Engineer: The target is an NlpC/P60 domain-containing protein, possibly just one domain of it: MPAETGDIVFFPGKIGHIGMFYDANRIIHATNSENFHLSDNQTMDGGSISYMTSRAFRPPWSKLPAGQEAVKKAELRRVADRMKDIATYGLYRAFRLWAGNSSFGPGAEARLAKYRARLDGTATDADRKFVTHITCSEAVMLTYQLAFPDREAPFFIRLDAAHTMPNTLADWLQKNGWTAESV

The starting minibinder is: MEEVIKRLLENEDAFDEYMEALREFLNEYADSDSDDVIAALGAYGKGFAEHMKKYYGASDEEFEAFFDEYDKYDNPEDVLDVIQKFYDKVKSR

Here is the predicted structure of the unmutated complex.
């Protein structure tokens, strides 16, 4: 199945790595050394993360009204392009990944509102004091949460991005109508 | 390194040893992209959270406040200080 905008890709490891296809050939993802950036899918093999053994999950685009898939893919790209302006990779955030509950609750809501304010240009001075360091899984989850405001739709990944492990995300996607691509 | 986390989970008095191990880890590996380093740092966080819940009854609300403060910083000394202060505050209440 050819890759396309919005496919969430998982690269194996003890934790693993996560990115999102920006288009058929490029993945947008966050790393400590390069922050939020684009990588060519074909040239990512052979590093610390083997992209040749990855798997991907496709959003349930067919659940959108006719014509809305293209609009939402454009919104994903717009938000993904802005992520480097509103968040920075932070290895220290890995400390909190397992330290809480992955359920989407009031803390996740408050954090998402702060990122939304930065994205929309309405952040207060207090909001600007919030350090926006994120991990690879958090970056992809926030991109979807910011692009798809309907909290009940399967495109809003209803998990706490700050406390969600890659495997927890994969399980959620499978259970919420995303289509797994075999490797 | 996982042995110090195991001791933290099994012994209330292991916190100082844990903090020294974490300090050494952060100073050595702060710029890594290694999956092993990310996993190890996550294990430190999980162990800390389980220790605080087990021995001192730390609540989800207390952890949210802790992480609101923790999220303000981007260097080893400051994050270690926030961890130490949370430990002291919860232990002494």

Analyst: All structures and binding outcomes here are predictions from modeled target-binder complexes, not measurements.

Engineer: Is my colleague right that the binder with p.Asp35Asn+p.Ala39Val binds more poorly than the starting sequence?

Analyst: Yes, that is the prediction. Asp35, in binder helix 3, rests against the target's Gly13 to Ile15 and hydrogen-bonds to the backbone of Lys14, Ile15 and Gly16. Asn35 keeps no steady contact, while Val39 touches target Lys14 and Ile15 as alanine does. That loop probably favors a carboxylate, though the replacements are not separated. The start remains the parent sequence.

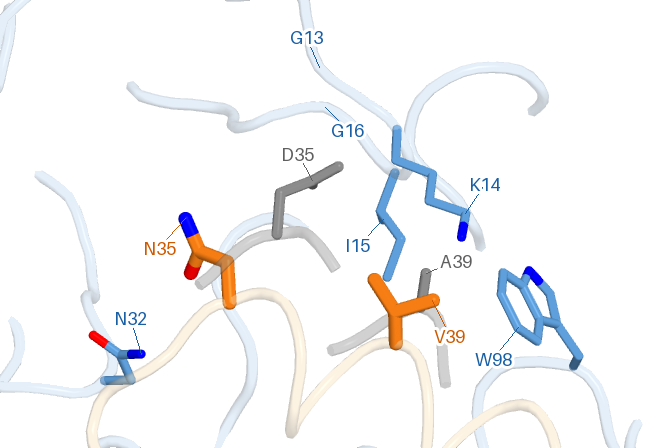
The p.Asp35Asn+p.Ala39Val sites near target Gly13 to Gly16, with old side chains gray, new ones orange and target residues blue. Throughout, dashed lines are the polar contacts of just the one model drawn; the text follows the consensus of the predictions, so the two can differ.

Engineer: Does p.Gly45Met+p.Phe67Lys push affinity up or down?

Analyst: Sharply down in the prediction, with no reliable bound arrangement. In the parent sequence, Gly45 grazes target Phe95 and Ala99, and Phe67 in helix 4 lies against target Phe95, Arg96, Ala99 and His163. Methionine may crowd the interface, and lysine may be repelled by that arginine.

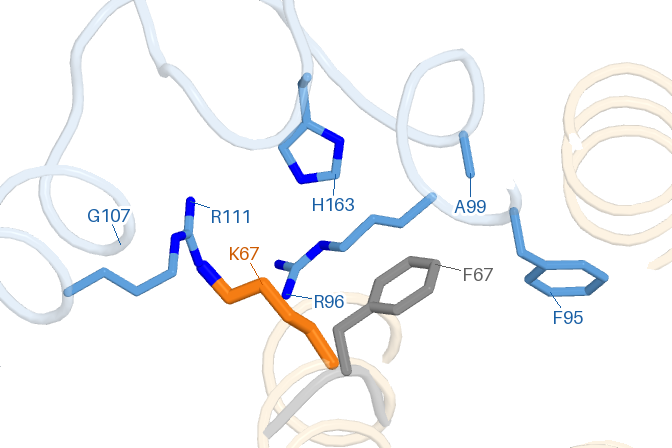
The p.Phe67Lys variant laid onto the earlier pose, near target Phe95, Arg96, Ala99 and His163.

Engineer: Would p.Leu26Met+p.Tyr29Asn be preferred over the parent sequence?

Analyst: Yes, it is predicted to bind better and becomes the parent sequence. In helix 2, Met26 keeps leucine's contact with target Tyr92 and adds a hydrogen bond to it from its own backbone. Asn29, like tyrosine, only brushes target Leu91. Binder Leu22 reaches target Phe95 as Leu41 leaves it. Flexible methionine may let the helix settle more closely.

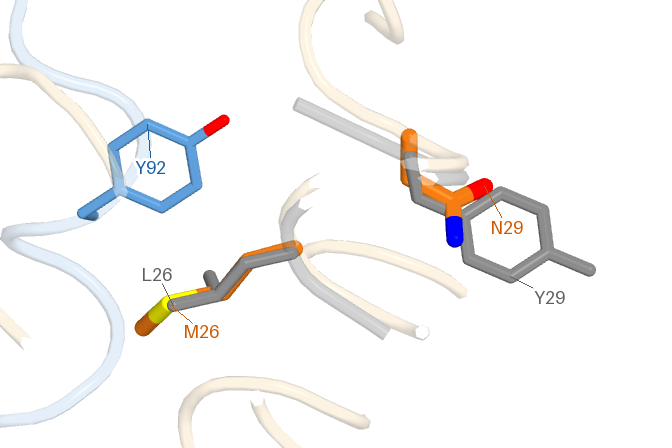
The p.Leu26Met+p.Tyr29Asn sites beside target Tyr92.

Engineer: Is p.Ala43Ser+p.Tyr70Met a weaker binder, as my colleague suspects?

Analyst: No, predicted binding is comparable, and the parent sequence stays. Met70 in helix 4 still covers target Tyr92 and Phe95 but lacks tyrosine's hydrogen bond to the Tyr92 backbone. Position 43 hardly meets target Trp98 either way. A new salt bridge from binder Asp68 to target Arg96 may help offset the loss.

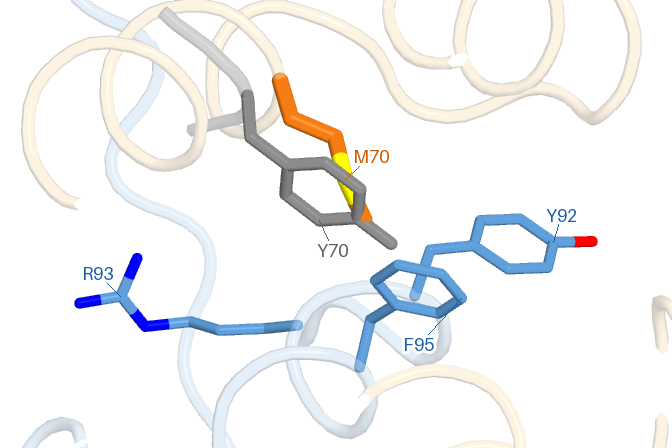
The p.Tyr70Met site with target Tyr92, Arg93 and Phe95.

Engineer: Which way does p.Ala43Ser+p.Gln84Arg move affinity?

Analyst: Neither way, according to the model, so it is not kept. Ser43 again just skims target Trp98, and position 84 in helix 5 has no lasting target contact as glutamine or arginine. Both seem peripheral.

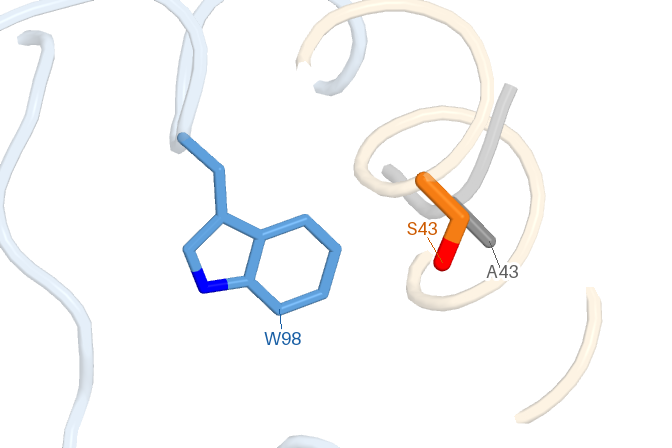
The p.Ala43Ser site next to target Trp98.

Engineer: Would p.Asp33Arg+p.Glu64Phe engage the target better?

Analyst: No, the parent sequence is expected to bind better. The binder's loop residue Asp33 hydrogen-bonds to the backbone of target Asn32 and Ser33, and to the Ser33 side chain. Arg33 keeps only a bond from its own backbone to Asn32. Phe64 trades glutamate's salt bridge with target Arg111 for contact with Gly107. Losing either acid could explain the decline.

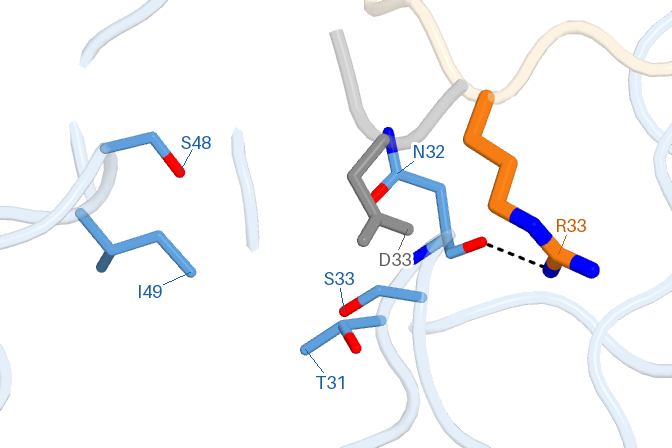
The p.Asp33Arg site beside target Thr31, Asn32 and Ser33.

Engineer: My colleague expects p.Leu41Arg+p.Tyr44Phe to bind more poorly. Does it?

Analyst: Yes, the prediction agrees. Leu41 in helix 3 sits against target Leu91 and Ala94. Arg41 touches Leu91 and Tyr92 and bonds to the Leu91 backbone, but binder Met26 loses Tyr92. Phe44 retains tyrosine's contact with target Phe95. A long, charged side chain may disturb this nonpolar patch.

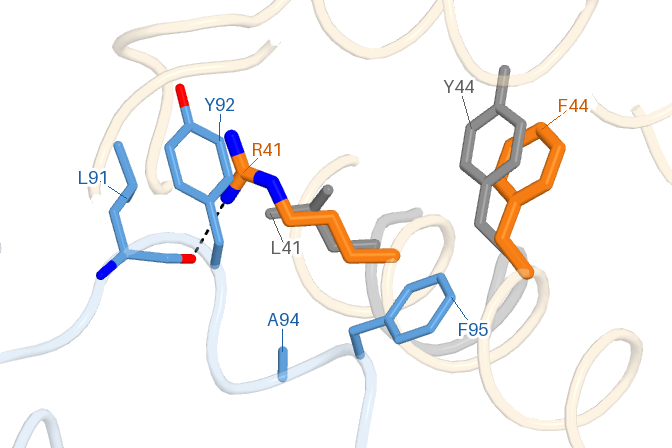
The p.Leu41Arg+p.Tyr44Phe sites with target Leu91, Tyr92, Ala94 and Phe95.

Engineer: Does affinity rise or fall with p.Ile38Val+p.Phe63Leu?

Analyst: It rises in the prediction, making this the parent sequence. Val38 touches target Ile15 just as isoleucine does, and position 63 has no steady target contact before or after, so their own contacts do not explain the gain. Smaller side chains may let the helices shift, since binder Ala43 now meets target Trp98 and Glu64 hydrogen-bonds to target His163.

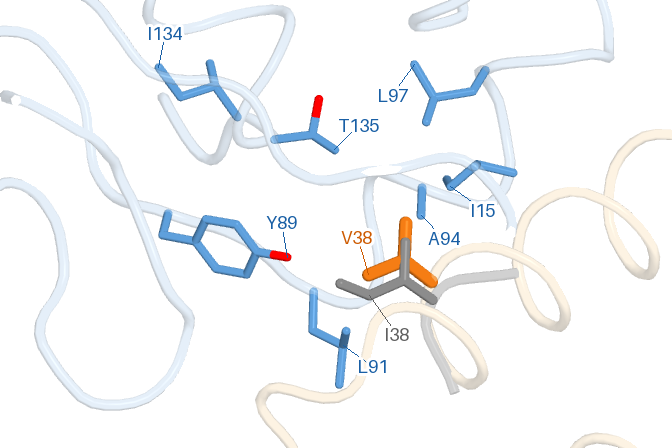
The p.Ile38Val site near target Ile15, Leu91 and Ala94.

Engineer: Would p.Tyr70Met+p.Asp74Asn be the better choice?

Analyst: Yes, its modeled binding is stronger, and it becomes the parent sequence. Loop residue Asn74 keeps aspartate's contact with target His133 and adds hydrogen bonds to the backbone of target Tyr89 and Leu91. Met70 again covers target Tyr92 and Phe95 without tyrosine's hydrogen bond. An amide can donate hydrogen bonds where a carboxylate cannot, so Asn74 plausibly helps, although it is not seen alone.

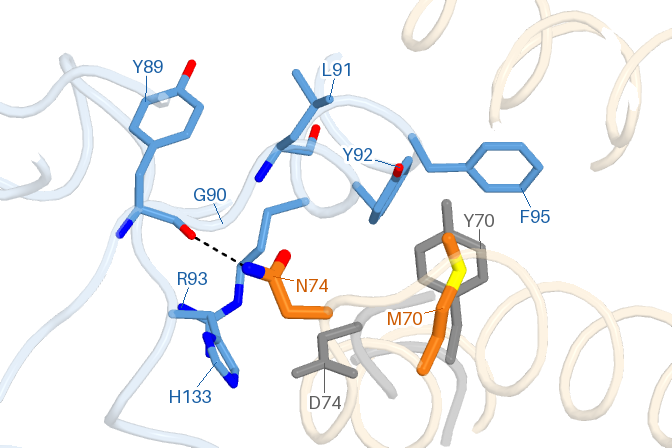
The p.Tyr70Met+p.Asp74Asn sites with target Tyr89, Leu91, Tyr92, Phe95 and His133.

Engineer: Does p.Gly45Leu+p.Asn74His bind more poorly, as my colleague thinks?

Analyst: Yes, far more poorly by prediction, and no dependable complex emerges. Leucine may not fit where Gly45 faces target Phe95 and Ala99, and histidine may not reproduce asparagine's bonds to the target backbone. Without a trustworthy structure, both explanations are tentative.

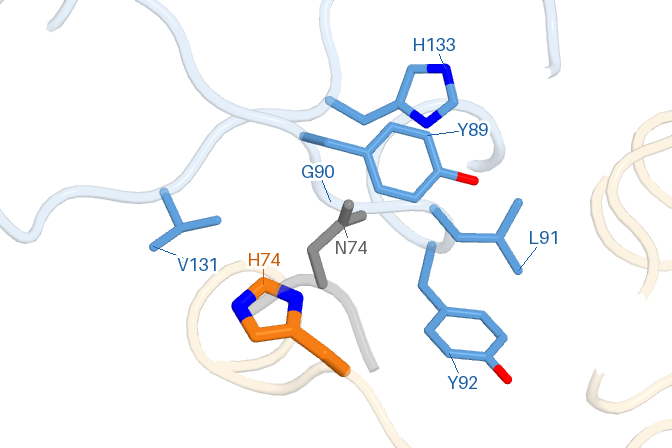
The p.Asn74His site near target Tyr89, Leu91 and His133.

Engineer: Up or down for p.Leu22Phe+p.Asp71Leu?

Analyst: Down, as computed, so the parent sequence stands. Asp71 in helix 4 forms salt bridges with target Arg93 and Arg96 and touches Phe130. Leu71 lies against Arg93 and Arg111 and bonds to Arg93 through its backbone, but cannot pair with their charges. Phe22 preserves leucine's contact with target Phe95, leaving the lost charge as the likelier cause.

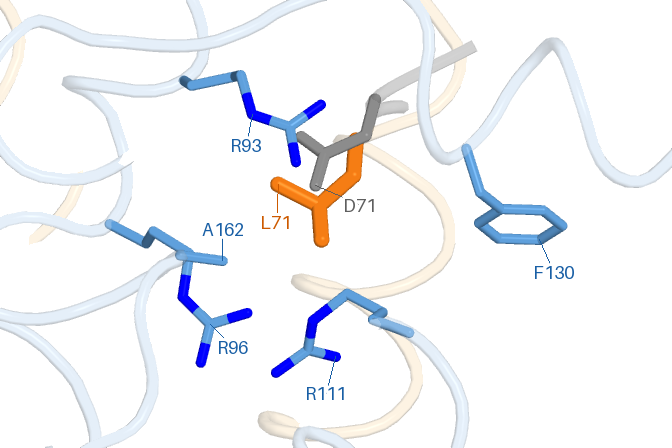
The p.Asp71Leu site among target Arg93, Arg96, Arg111 and Phe130.

Engineer: Would p.Phe67Ile+p.Pro76Arg be preferred?

Analyst: No, the model favors the parent sequence. Phe67 spans target Phe95, Arg96 and Ala99, whereas Ile67 touches only Arg96 and His163. Binder Glu64 also loses its salt bridge to Arg96. Arg76 in helix 5 contacts target Tyr92 as proline does. Isoleucine probably lacks the ring's reach.

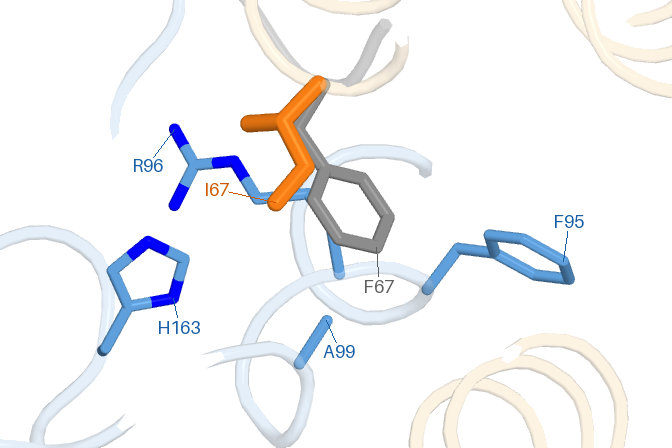
The p.Phe67Ile site with target Phe95, Arg96, Ala99 and His163.

Engineer: Is my colleague right to expect weaker binding from p.Asp35Ile+p.Asp71Ser?

Analyst: Yes, it is predicted to be much weaker. Ile35 touches target Ile15 and Gly16 but loses aspartate's hydrogen bonds, and the neighboring binder loop loses bonds to target Asn32 and Ser33. Ser71 hydrogen-bonds to target Arg96, yet both salt bridges disappear. Two polar anchors weaken together, which may explain the size of the drop.

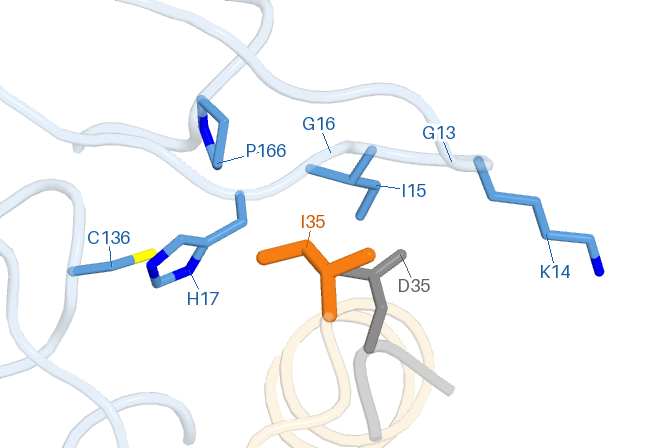
The p.Asp35Ile site against target Gly13 to Gly16.

Engineer: Does p.Ala30Gly+p.Val38Ile raise or lower affinity?

Analyst: Neither, the prediction suggests, and the parent sequence is retained. Loop position 30 bonds to target Asn32 through its own backbone, which glycine preserves. Restored Ile38 touches target Ile15 as valine does, hinting that valine itself is not essential to the earlier gain.

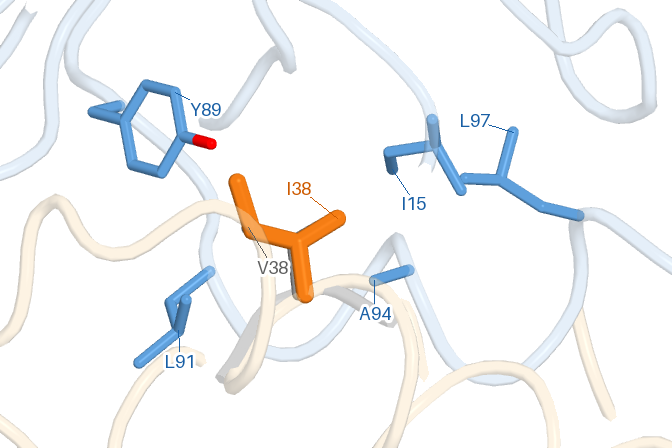
The p.Val38Ile site near target Ile15, Leu91 and Ala94.

Engineer: Would p.Leu22Lys+p.Phe67Leu engage the target better?

Analyst: No, the parent sequence is predicted to bind far better. Leu67 keeps only target Arg96, giving up Phe95 and Ala99, and binder Tyr44 also leaves Phe95. Lys22 still touches that ring but brings a charge into a nonpolar cluster. Both may contribute, and every design lacking Phe67 so far fares worse.

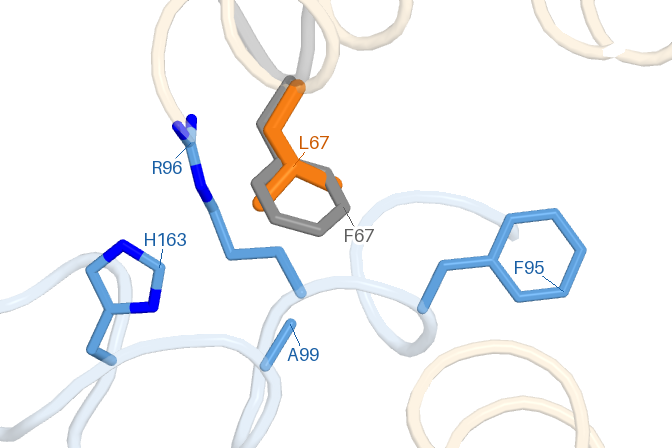
The p.Phe67Leu site with target Phe95, Arg96 and Ala99.

Engineer: My colleague thinks p.Gly45Phe+p.Phe66Trp binds more poorly. Is that so?

Analyst: Yes, by a wide predicted margin. Phe45 gains contact with target Tyr92 and Phe95, and Trp66 stays on Phe95, but binder Leu22, Tyr44 and Phe48 all lose that ring. Glycine probably leaves room for it, which fits the poor results with methionine and leucine, though each comes with a second replacement.

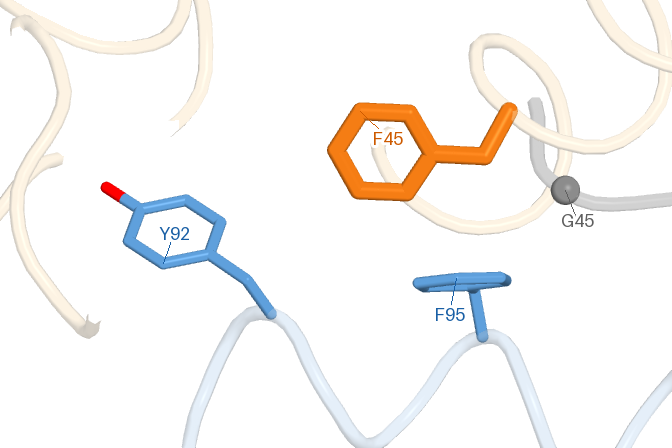
The p.Gly45Phe site beside target Tyr92 and Phe95.

Engineer: Which way does p.Phe48Pro+p.Glu64Ala push affinity?

Analyst: Steeply down in the model. Pro48 loses phenylalanine's contact with target Phe95 and may distort helix 3. Glu64 forms salt bridges with target Arg96 and Arg111 and a hydrogen bond with His163, whereas Ala64 scarcely reaches Arg96. Both losses probably matter, and the parent sequence stays.

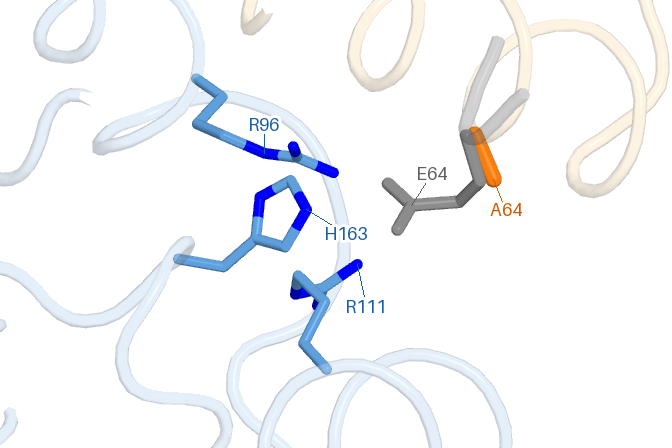
The p.Glu64Ala site facing target Arg96, Arg111 and His163.

Engineer: Which design is best overall?

Analyst: The one carrying p.Leu26Met+p.Tyr29Asn+p.Ile38Val+p.Phe63Leu+p.Tyr70Met+p.Asp74Asn. It is predicted to bind far better than the start, with a confidently modeled interface. Its sequence is: MEEVIKRLLENEDAFDEYMEALREFMNENADSDSDDVVAALGAYGKGFAEHMKKYYGASDEELEAFFDEMDKYNNPEDVLDVIQKFYDKVKSR

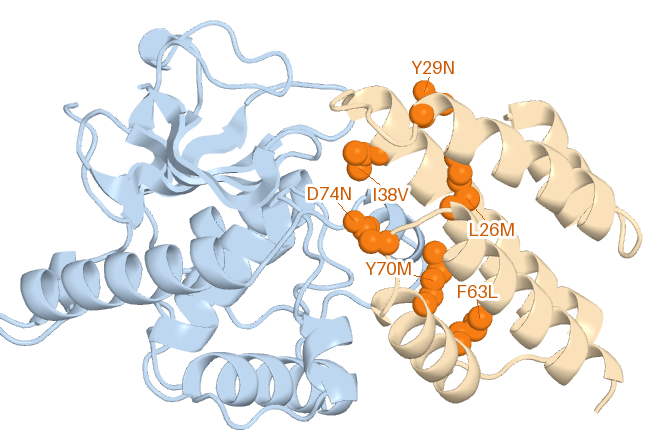
The whole final complex, with the target pale blue, the binder pale orange and side chains that differ from the start as orange spheres.

Engineer: What does this target want from a binder?

Analyst: The predictions favor a nonpolar cradle around target Phe95, built from binder Leu22, Tyr44, Phe48, Phe66, Phe67, Met70 and Ile83, with Gly45 apparently leaving room. Binder Met26, Leu41, Met70, Pro76 and Val79 cover the nearby target Tyr92.

Around that core, they favor binder acids: Asp35 for the backbone of target Lys14 to Gly16, Asp33 for target Asn32 and Ser33, and Glu64, Asp68 and Asp71 for the patch of target Arg93, Arg96 and Arg111. At binder position 74, they favor asparagine, bonding to the backbone of target Tyr89 and Leu91.

Binder positions 30, 38, 43 and 84 appear to tolerate the replacements tried. With the caveat that every replacement comes paired, the predictions argue against bulk at 45, losing the ring at 67, positive charge at 22 or 41, proline at 48, and removing the acids at 33, 35, 64 or 71.